A nanobody against a bacterial ferredoxin subunit, followed substitution by substitution

The target is the ferredoxin subunit of a bacterial non-heme iron oxygenase, possibly a single domain of the full sequence.

Target sequence: MARFVKVADVGEVPPGTVKLVFVEGFPVALYNVEGQVYATDDTCTHDEASMSEGKLTGPVIKCYLHGAEYDVRTGKVLRMPAVAPLNTHAVKVEGKEIWVSLDGQGQGGGSL

Starting nanobody, the first parent: EVQLVESGGGLVQAGGSLRLSCVASGITRLSGAIAWYRQPPGNERDWVATIYSKTIYYADSVKGRFTVSRDNAKNTLYLQMNSLEPEDTATYYCWDFLREIWGQGTLVTVSS

This is the structural model for those sequences.
């Protein structure tokens, strides 16, 4: 079974926002896209920039340092200079709590 | 070839202090996303602290006792450990989140 770790309450990630959390010491970005919470590695695959310090527009996160863009739902690269996708992580929402597991990739976000 | 080498471990009495170093070689600058972990004898590896985007995050068990710093000119990450307890006995590792590499570890033994 996948191991989930509580990382935040739902109120900490309002719609349209990105939040940095740590899952067993690993920096992970949480994104609220219209009530759906997604998770990726927080570190840009092109450089060391924090995705949570970037700009979220819809499902698209833009890295502040070199302008790489990714779809947060899939980790897919949408704009150079990035060439490798972001790792995505499983999210579940139970009650008012957001939980993340690093054991899997490609699971969709959790409904708030 | 990028390598991380920990040093500074040893035997210390409870209440004592020790400073660990993690030297990165094979790169021109230290990663901006790097962490200390530790593995107690016979146990799983535990998170200690992460320096990320110039902010330092600590596990609750070490807050107020351990301090992370870095010297970019020497490509070195430091862990200053104060008020050591027998429960801090472990092999200490550094981890580079960008390059996904571990150091070889340095043993810290805290005797009562």
């Amino acid at each position: 079974m996948a191991r989930f770790v509580k990382v935040a309450d739902v109120g900490e990630v309002p719609p349209g926002t990105v939040k940095l959390v740590f899952v067993e010491g690993f920096p992970v970005a949480l994104y609220n896209v219209e009530g759906q919470v997604y998770a990726t590695d927080d570190t840009c695959t092109h450089d060391e920039a924090s995705m949570s310090e970037g700009k979220l527009t819809g499902p698209v996160i833009k890295c502040y340092l070199h302008g790489a863009e990714y779809d947060v739902r899939t980790g897919k690269v949408l704009r150079m200079p990035a060439v490798a996708p972001l790792n995505t992580h499983a999210v579940k929402v139970e009650g008012k709590e957001i939980w993340v597991s690093l054991d899997g990739q490609g699971q969709g976000g959790g409904s708030l | 070839e990028v390598q991380l080498v920990e040093s500074g471990g040893g035997l210390v009495q409870a209440g004592g202090s020790l400073r660990l170093s993690c030297v990165a070689s094979g790169i021109t600058r230290l990663s901006g996303a790097i962490a200390w972990y530790r593995q107690p004898p016979g146990n799983e590896r535990d998170w200690v602290a992460t320096i990320y985007s110039k902010t330092i995050y600590y596990a609750d068990s070490v807050k107020g006792r351990f301090t992370v710093s870095r010297d970019n000119a020497k490509n070195t990450l430091y862990l200053q450990m104060n008020s050591l307890e027998p429960e801090d006995t472990a092999t200490y590792y550094c981890w580079d989140f960008l390059r996904e590499i571990w150091g070889q570890g340095t043993l810290v033994t805290v005797s009562s």

Residues are numbered sequentially along each chain as shown. Every structure and every effect on binding described here is the output of a structure prediction model; none has been measured in a laboratory.

The first candidate carries S31H+R99L. In terms of binding the target, the pair is predicted to make the binder inferior to the parent. S31 lies in CDR1, where the parent uses it to hydrogen-bond to target E48, while R99 lies in CDR3 and has no lasting contact with the target. With both substitutions in place the model no longer settles on a reliable arrangement of the two chains, so the new contacts of H31 and L99 cannot be read. Histidine is much bulkier than serine and may disturb a close fit beside E48, but the loss cannot be divided between the two changes. The parent is retained.

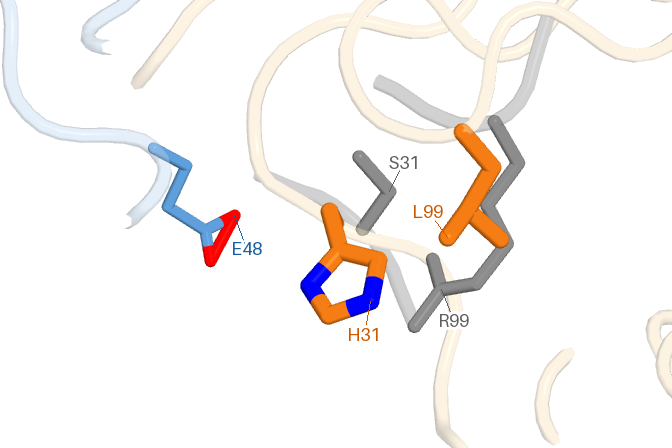
Close-up of S31H+R99L, with target residue E48 drawn; the old side chains are gray, the new ones orange and the target blue. The close-ups each come from a single predicted structure, whose polar contacts are dashed; some don't hold up in repeat predictions, and the text doesn't count them.

The next candidate is R29L, also in CDR1. The mutant's binding to the target is predicted to be diminished. In the parent, R29 forms a salt bridge with target E48, joining a positive charge on the binder to a negative one on the target. Leucine is uncharged and cannot replace that pairing, which is the likely reason for the decline. The model gives no dependable placement for the variant, so whether L29 finds another partner remains unknown. R29 stays in the parent.

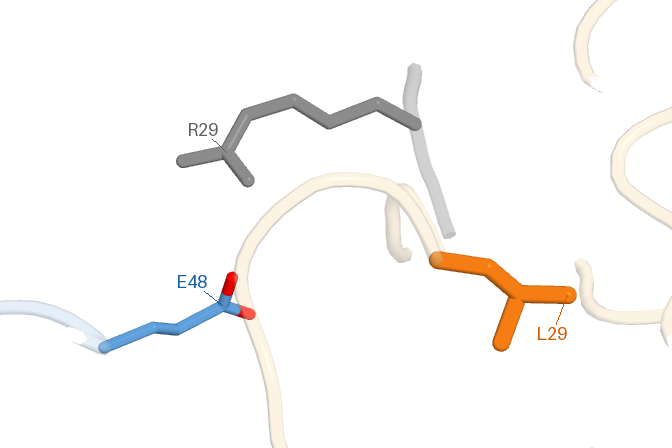
Close-up of R29L laid onto the earlier design's pose, with target residue E48 drawn.

S31Y returns to the serine of CDR1, this time as a single substitution. The outcome for this candidate is that it is predicted to bind the target worse than the parent. Serine is small and hydrogen-bonds to target E48. Tyrosine also carries a hydroxyl group, so the ability to hydrogen-bond is not lost in principle; what changes most is size. A plausible inference is that the large ring is hard to accommodate here. The predicted pose is too uncertain to show where Y31 would go, and the parent is unchanged.

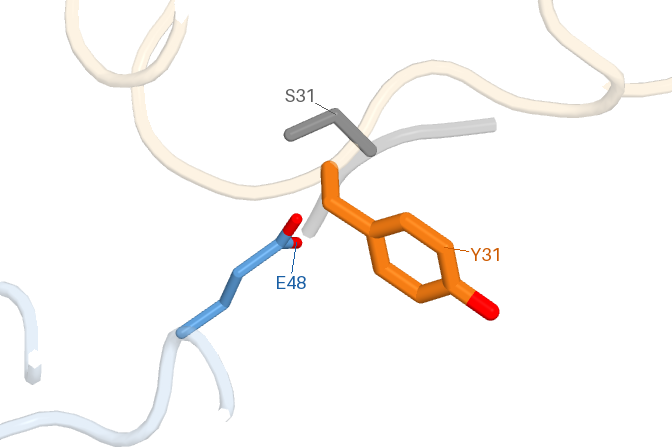
Close-up of S31Y, with target residue E48 drawn.

S31V tests the same position with a side chain far smaller than tyrosine but without a hydroxyl group. It is predicted to leave the binder weaker than the parent. Valine cannot make the side-chain hydrogen bond that serine can offer to target E48, and its greasy surface is a poor match for a charged carboxylate. That loss of polarity is the probable cause, although once more the model offers no trustworthy interface from which to confirm it. S31 is kept.

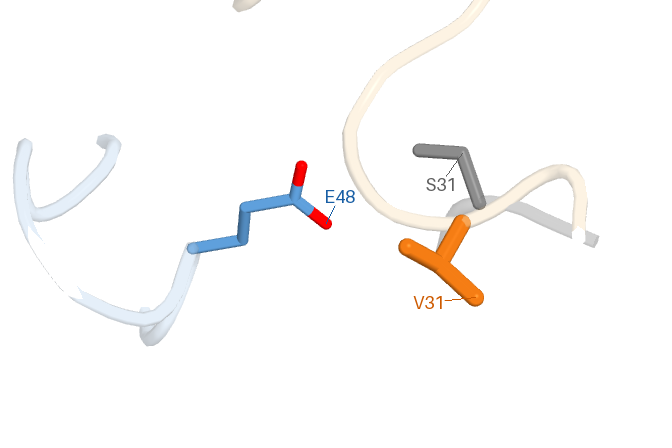
Close-up of S31V, with target residue E48 drawn.

The following candidate combines two CDR2 substitutions, S53F+T55I. Applied to the parent, the pair is predicted to favor binding. S53 has only a marginal contact with target S50, whereas F53 lies against target E48, A49 and S50. T55 has no lasting contact, whereas I55 rests against target F22. Two weakly engaged polar side chains thus give way to larger hydrophobic ones, which probably bury more surface. There are small costs: T50 of the binder loses its contact with F22, and binder E100 now lies near target D41, a pairing of like charges. Because the substitutions arrive together, neither can be given the credit alone. Both are carried forward in the new parent.

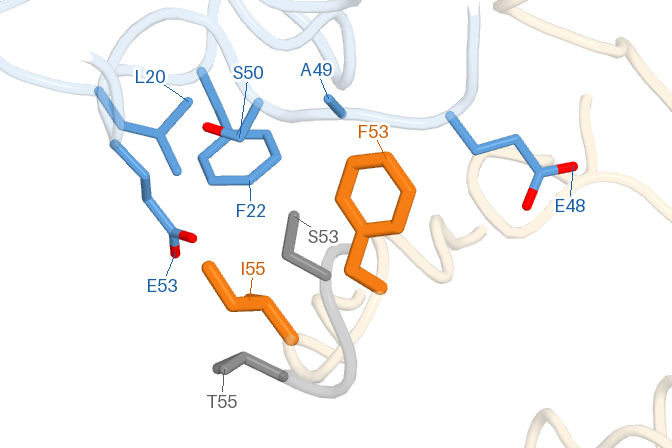
Close-up of S53F+T55I, with target residues L20, F22, E48, A49, S50 and E53 drawn.

Y57V, also in CDR2, is the next candidate. For binding the target, the prediction is favorable. In the parent, Y57 lies against target F22, and V57 keeps that same contact with a much smaller side chain. Valine is fully hydrophobic and suits a phenylalanine neighbor, so nothing essential appears to be lost by trimming the ring. Why the result should be an improvement rather than a draw is not explained by the listed contacts. V57 enters the parent.

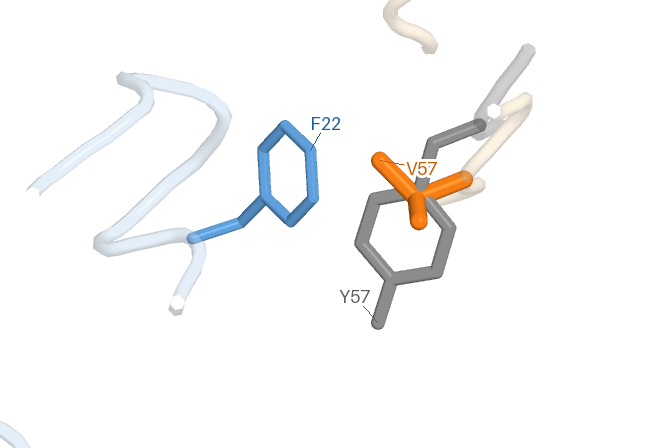
Close-up of Y57V, with target residue F22 drawn.

T50K+V57L changes two CDR2 positions at once. In terms of binding the target, the pair is predicted to make the binder far inferior to the parent. The side chain of T50 hydrogen-bonds to the backbone of target G25, and V57 lies against target F22. Lysine is long and positively charged where threonine is compact and neutral, so it may fit poorly in the same space; leucine is a milder change from valine. The prediction yields no reliable pose, however, and no single substitution separates the two effects. The parent keeps T50 and V57.

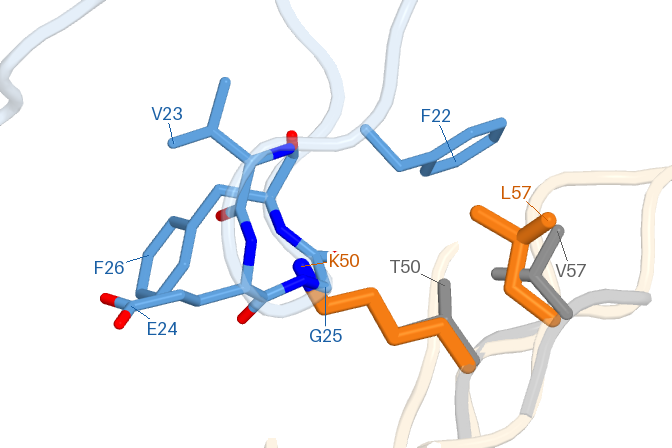
Close-up of T50K+V57L laid onto the earlier design's pose, with target residues F22, V23, E24, G25 and F26 drawn.

I55F exchanges one hydrophobic CDR2 side chain for another. The mutant's binding to the target is predicted to be preserved, at about the parent's level. I55 touches target F22; F55 touches both F22 and L20. Elsewhere, the side chain of binder Y52 gains a hydrogen bond to the backbone of target T43. These additions look helpful on paper but bring no clear predicted gain, and the contacts do not show what offsets them. Both side chains evidently satisfy the hydrophobic character of this spot. The substitution is not carried forward, and I55 remains.

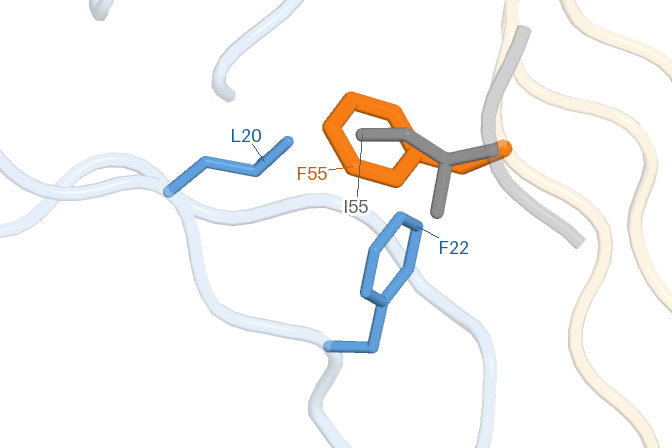
Close-up of I55F, with target residues L20 and F22 drawn.

Y52H alters the most widely connected residue of CDR2. The outcome for this candidate is that it is predicted to bind the target worse than the parent. Y52 rests against target L20, F22, P27 and D42 and hydrogen-bonds to D42 and T43. H52 retains the contacts with L20, F22 and P27 and a hydrogen bond to D42, but loses the one to T43 and its packing against D42. Framework residue Y37 also loses its contact with target F26. Histidine's smaller ring probably cannot span the same mixture of hydrophobic and polar neighbors. Y52 stays.

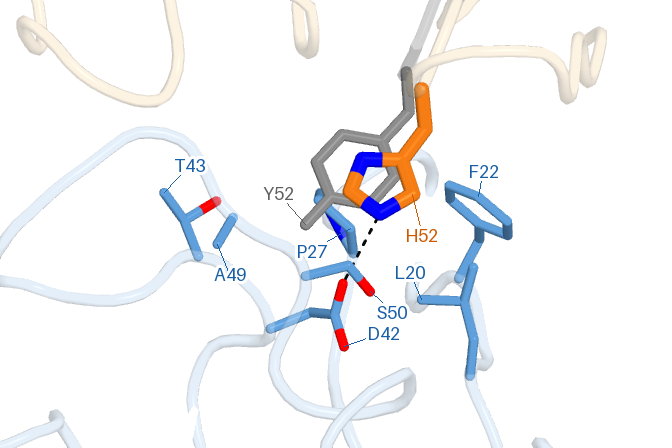
Close-up of Y52H, with target residues L20, F22, P27, D42, T43, A49 and S50 drawn.

G32R places a large, charged side chain in CDR1. It is predicted to leave the binder stronger than the parent. G32 contributes only a hydrogen bond from its backbone to target E48. R32 keeps that backbone bond and adds a side chain that lies against E48 and forms a salt bridge with it. Opposite charges meeting at a position that had no side chain offer a simple likely explanation. R32 joins the parent.

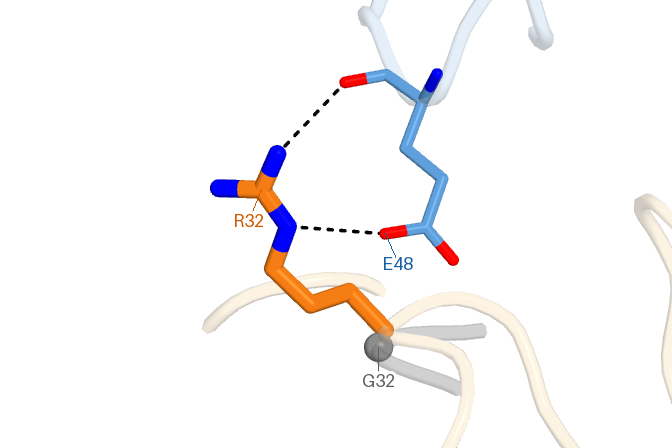
Close-up of G32R, with target residue E48 drawn.

The next candidate is A33F+E100N, one substitution in CDR1 and one in CDR3. Applied to the parent, the pair is predicted to favor binding. A33 has no lasting contact with the target, while F33 lies against target F26 and P27, a natural setting for an aromatic side chain. Neither E100 nor N100 makes a steady contact, though the change does remove a negative charge. The whole pose shifts: binder F97 gains contact with target T43 and loses P27, and Y52 gives up a hydrogen bond to the backbone of D42. New hydrophobic contact from F33 may well contribute, but the share of each substitution is unresolved. Both enter the parent.

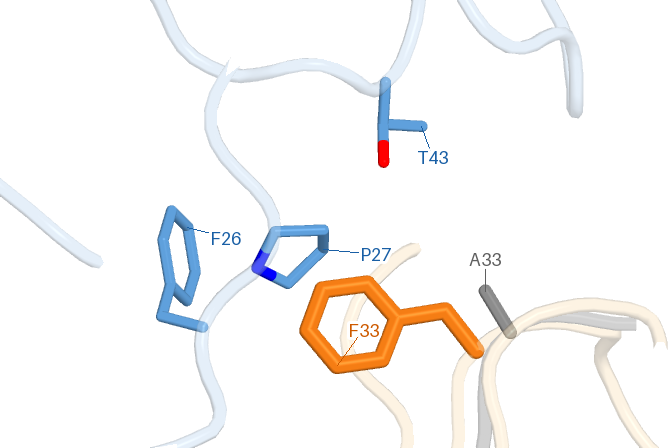
Close-up of A33F from the A33F+E100N candidate, with target residues F26, P27 and T43 drawn.

R29E+R32G removes two positive charges from CDR1 and introduces a negative one. For binding the target, the prediction is unfavorable. In this parent R29 has only a slight contact with target E48, and E29 has none. G32 keeps the backbone hydrogen bond to E48 but loses the packing that the arginine side chain supplied. Taking away positive charge near an acidic residue, and adding an acid, is the probable fault, though the two changes are not separated here. Both arginines are retained.

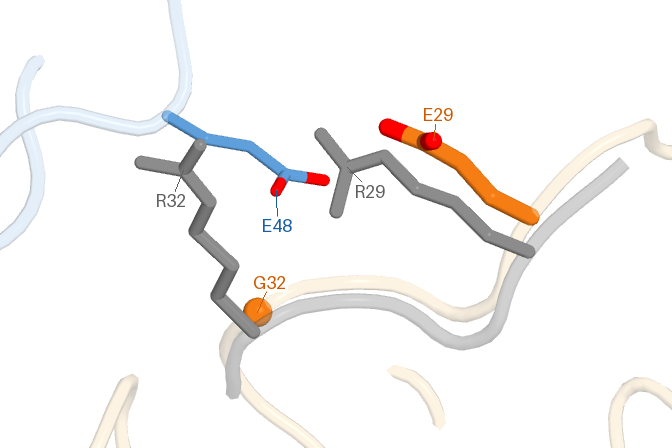
Close-up of R29E+R32G, with target residue E48 drawn.

L98R converts a hydrophobic CDR3 residue into a basic one. In terms of binding the target, it is predicted to make the binder superior to the parent. L98 lies against target E48. R98 maintains that contact and adds a salt bridge with target D47. With two acidic residues side by side on the target, a positive charge is probably a better match than a purely hydrophobic side chain. R98 is carried forward.

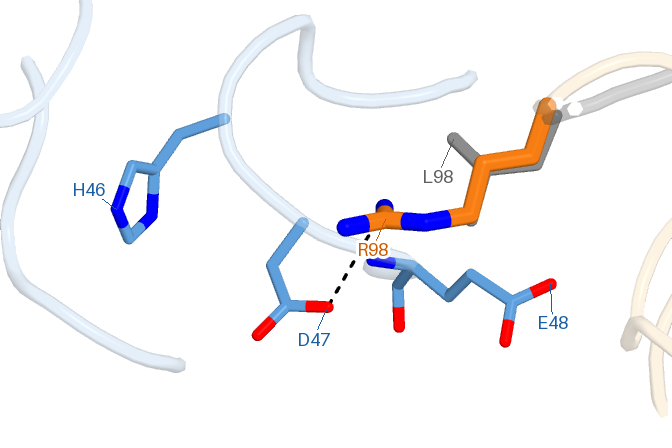
Close-up of L98R, with target residues H46, D47 and E48 drawn.

F97L+N100I changes two further CDR3 positions. The mutant's binding to the target is predicted to be strongly diminished. F97 lies against target F26 and T43; L97 touches F26 and P27 instead. N100 has a slight contact with target G109, and I100 has none. Around them, F33 leaves F26 and P27 for T43 and E48, and R32 loses its backbone hydrogen bond to E48, while the side chain of Y37 gains one to the backbone of target E24. Losing the aromatic ring at 97 may loosen this arrangement, but the pair alone cannot show which substitution matters more. The parent stands.

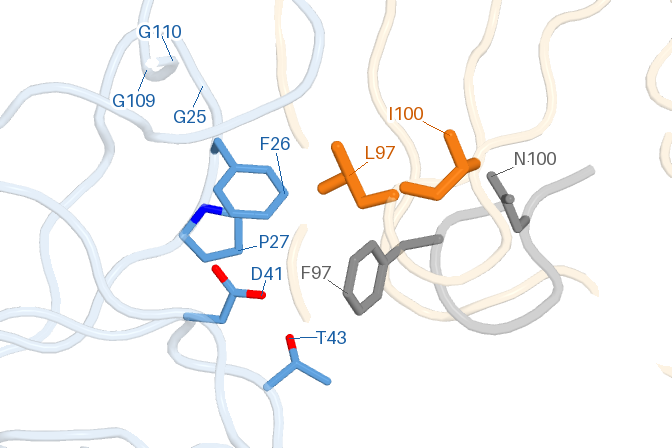
Close-up of F97L+N100I, with target residues G25, F26, P27, D41, T43, G109 and G110 drawn.

F97L is now examined by itself. The outcome for this candidate is that it is predicted to bind the target worse than the parent, though not by the large margin seen with the pair. L97 again exchanges T43 for P27 while keeping F26. F33 moves off F26 toward T43 and E48, F53 gains contact with S50, and R32 loses both its backbone hydrogen bond to E48 and its packing there. The smaller, non-aromatic side chain is therefore harmful on its own in the prediction, and N100I appears to add to the damage. F97 remains.

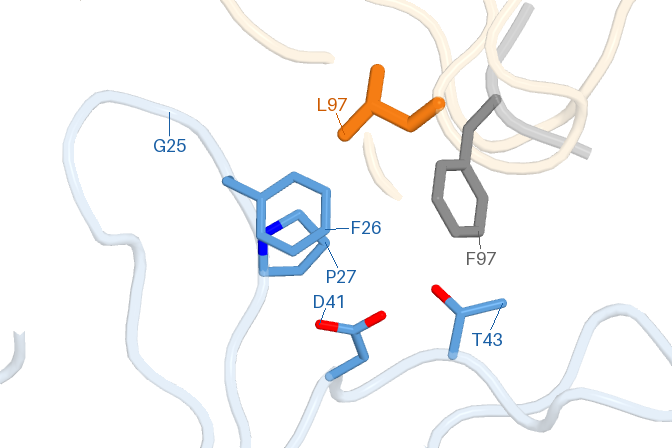
Close-up of F97L, with target residues G25, F26, P27, D41 and T43 drawn.

F53D replaces a CDR2 aromatic with an acid. It is predicted to leave the binder weaker than the parent. F53 lies against target A49, and D53 has no lasting contact at all. The side chain of R32 gains a hydrogen bond to the backbone of E48, but R29 loses its salt bridge with the same residue. A small, negatively charged side chain is likely to be unwelcome beside A49 and close to acidic E48. F53 is kept.

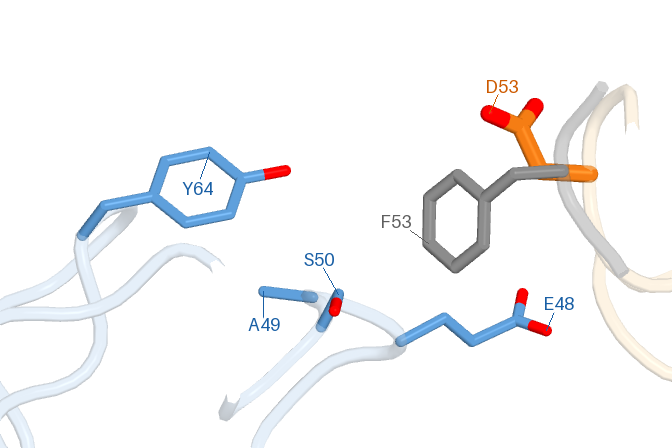
Close-up of F53D, with target residues E48, A49, S50 and Y64 drawn.

S31A trims the CDR1 serine to a bare methyl group. Applied to the parent, it is predicted to disfavor binding. S31 now has only a slight contact with target E48, and A31 has none. The pose shifts: F33 trades F26 for T43 and E48, the side chain of Y37 gains a hydrogen bond to the backbone of E24, and R32 loses both its backbone hydrogen bond to E48 and its packing against it. Since alanine is no larger than serine, the missing hydroxyl is the likeliest culprit. The parent is left as it was.

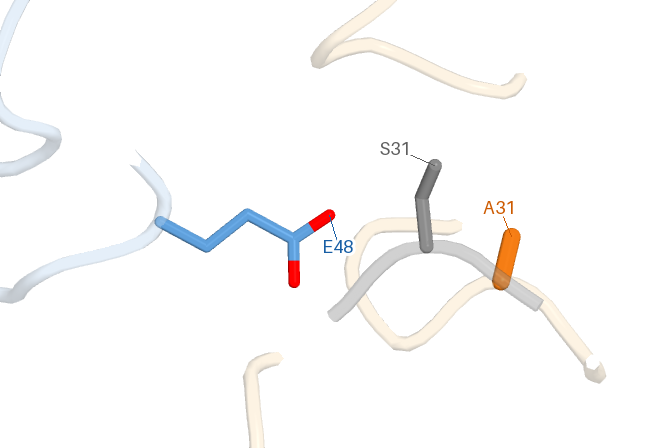
Close-up of S31A, with target residue E48 drawn.

The best design overall is therefore the parent that acquired L98R. It differs from the starting nanobody by S53F, T55I, Y57V, G32R, A33F, E100N and L98R, and is predicted to bind far better than that starting point.

Final nanobody: EVQLVESGGGLVQAGGSLRLSCVASGITRLSRFIAWYRQPPGNERDWVATIYFKIIVYADSVKGRFTVSRDNAKNTLYLQMNSLEPEDTATYYCWDFRRNIWGQGTLVTVSS

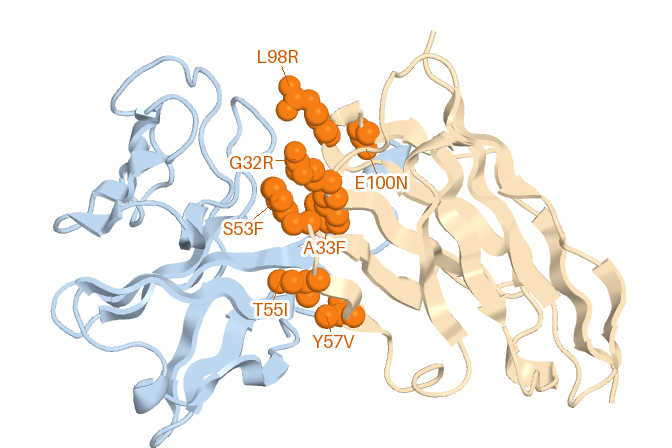
The whole final complex, with the target pale blue, the binder pale orange and the side chains that differ from the start shown as orange spheres.

What this target wants, as far as the predictions go, is a binder that answers two neighboring surfaces. The first is acidic, centered on target D47 and E48. The predictions favor arginine at binder positions 29, 32 and 98; the single substitutions R29L, G32R and L98R all point that way. Between them, position 31 favors serine, small and polar: tyrosine, valine and alanine are each predicted to be worse, as is histidine when paired with R99L. Acids on the binder are best kept away from this region, as F53D suggests and R29E+R32G is consistent with.

The second surface is hydrophobic, formed by target L20, F22, F26 and P27, with polar D42 and T43 at hand. Here Y52 is favored over histidine because it can serve both kinds of neighbor, and F97 is favored over leucine. Valine is preferred to tyrosine at position 57, while isoleucine and phenylalanine are about equally acceptable at 55. Phenylalanine at 33 looks suitable for F26 and P27, but its support comes only in company with E100N. Phenylalanine at 53, beside A49, is preferred to aspartate, though its original gain was shared with T55I.

Two cautions remain less certain. T50, whose side chain reaches the backbone of G25, is probably best left alone, since T50K+V57L is predicted to be far worse, but that pair was never separated. Isoleucine at position 100 also seems best avoided, because it accompanies a larger predicted loss than F97L causes alone.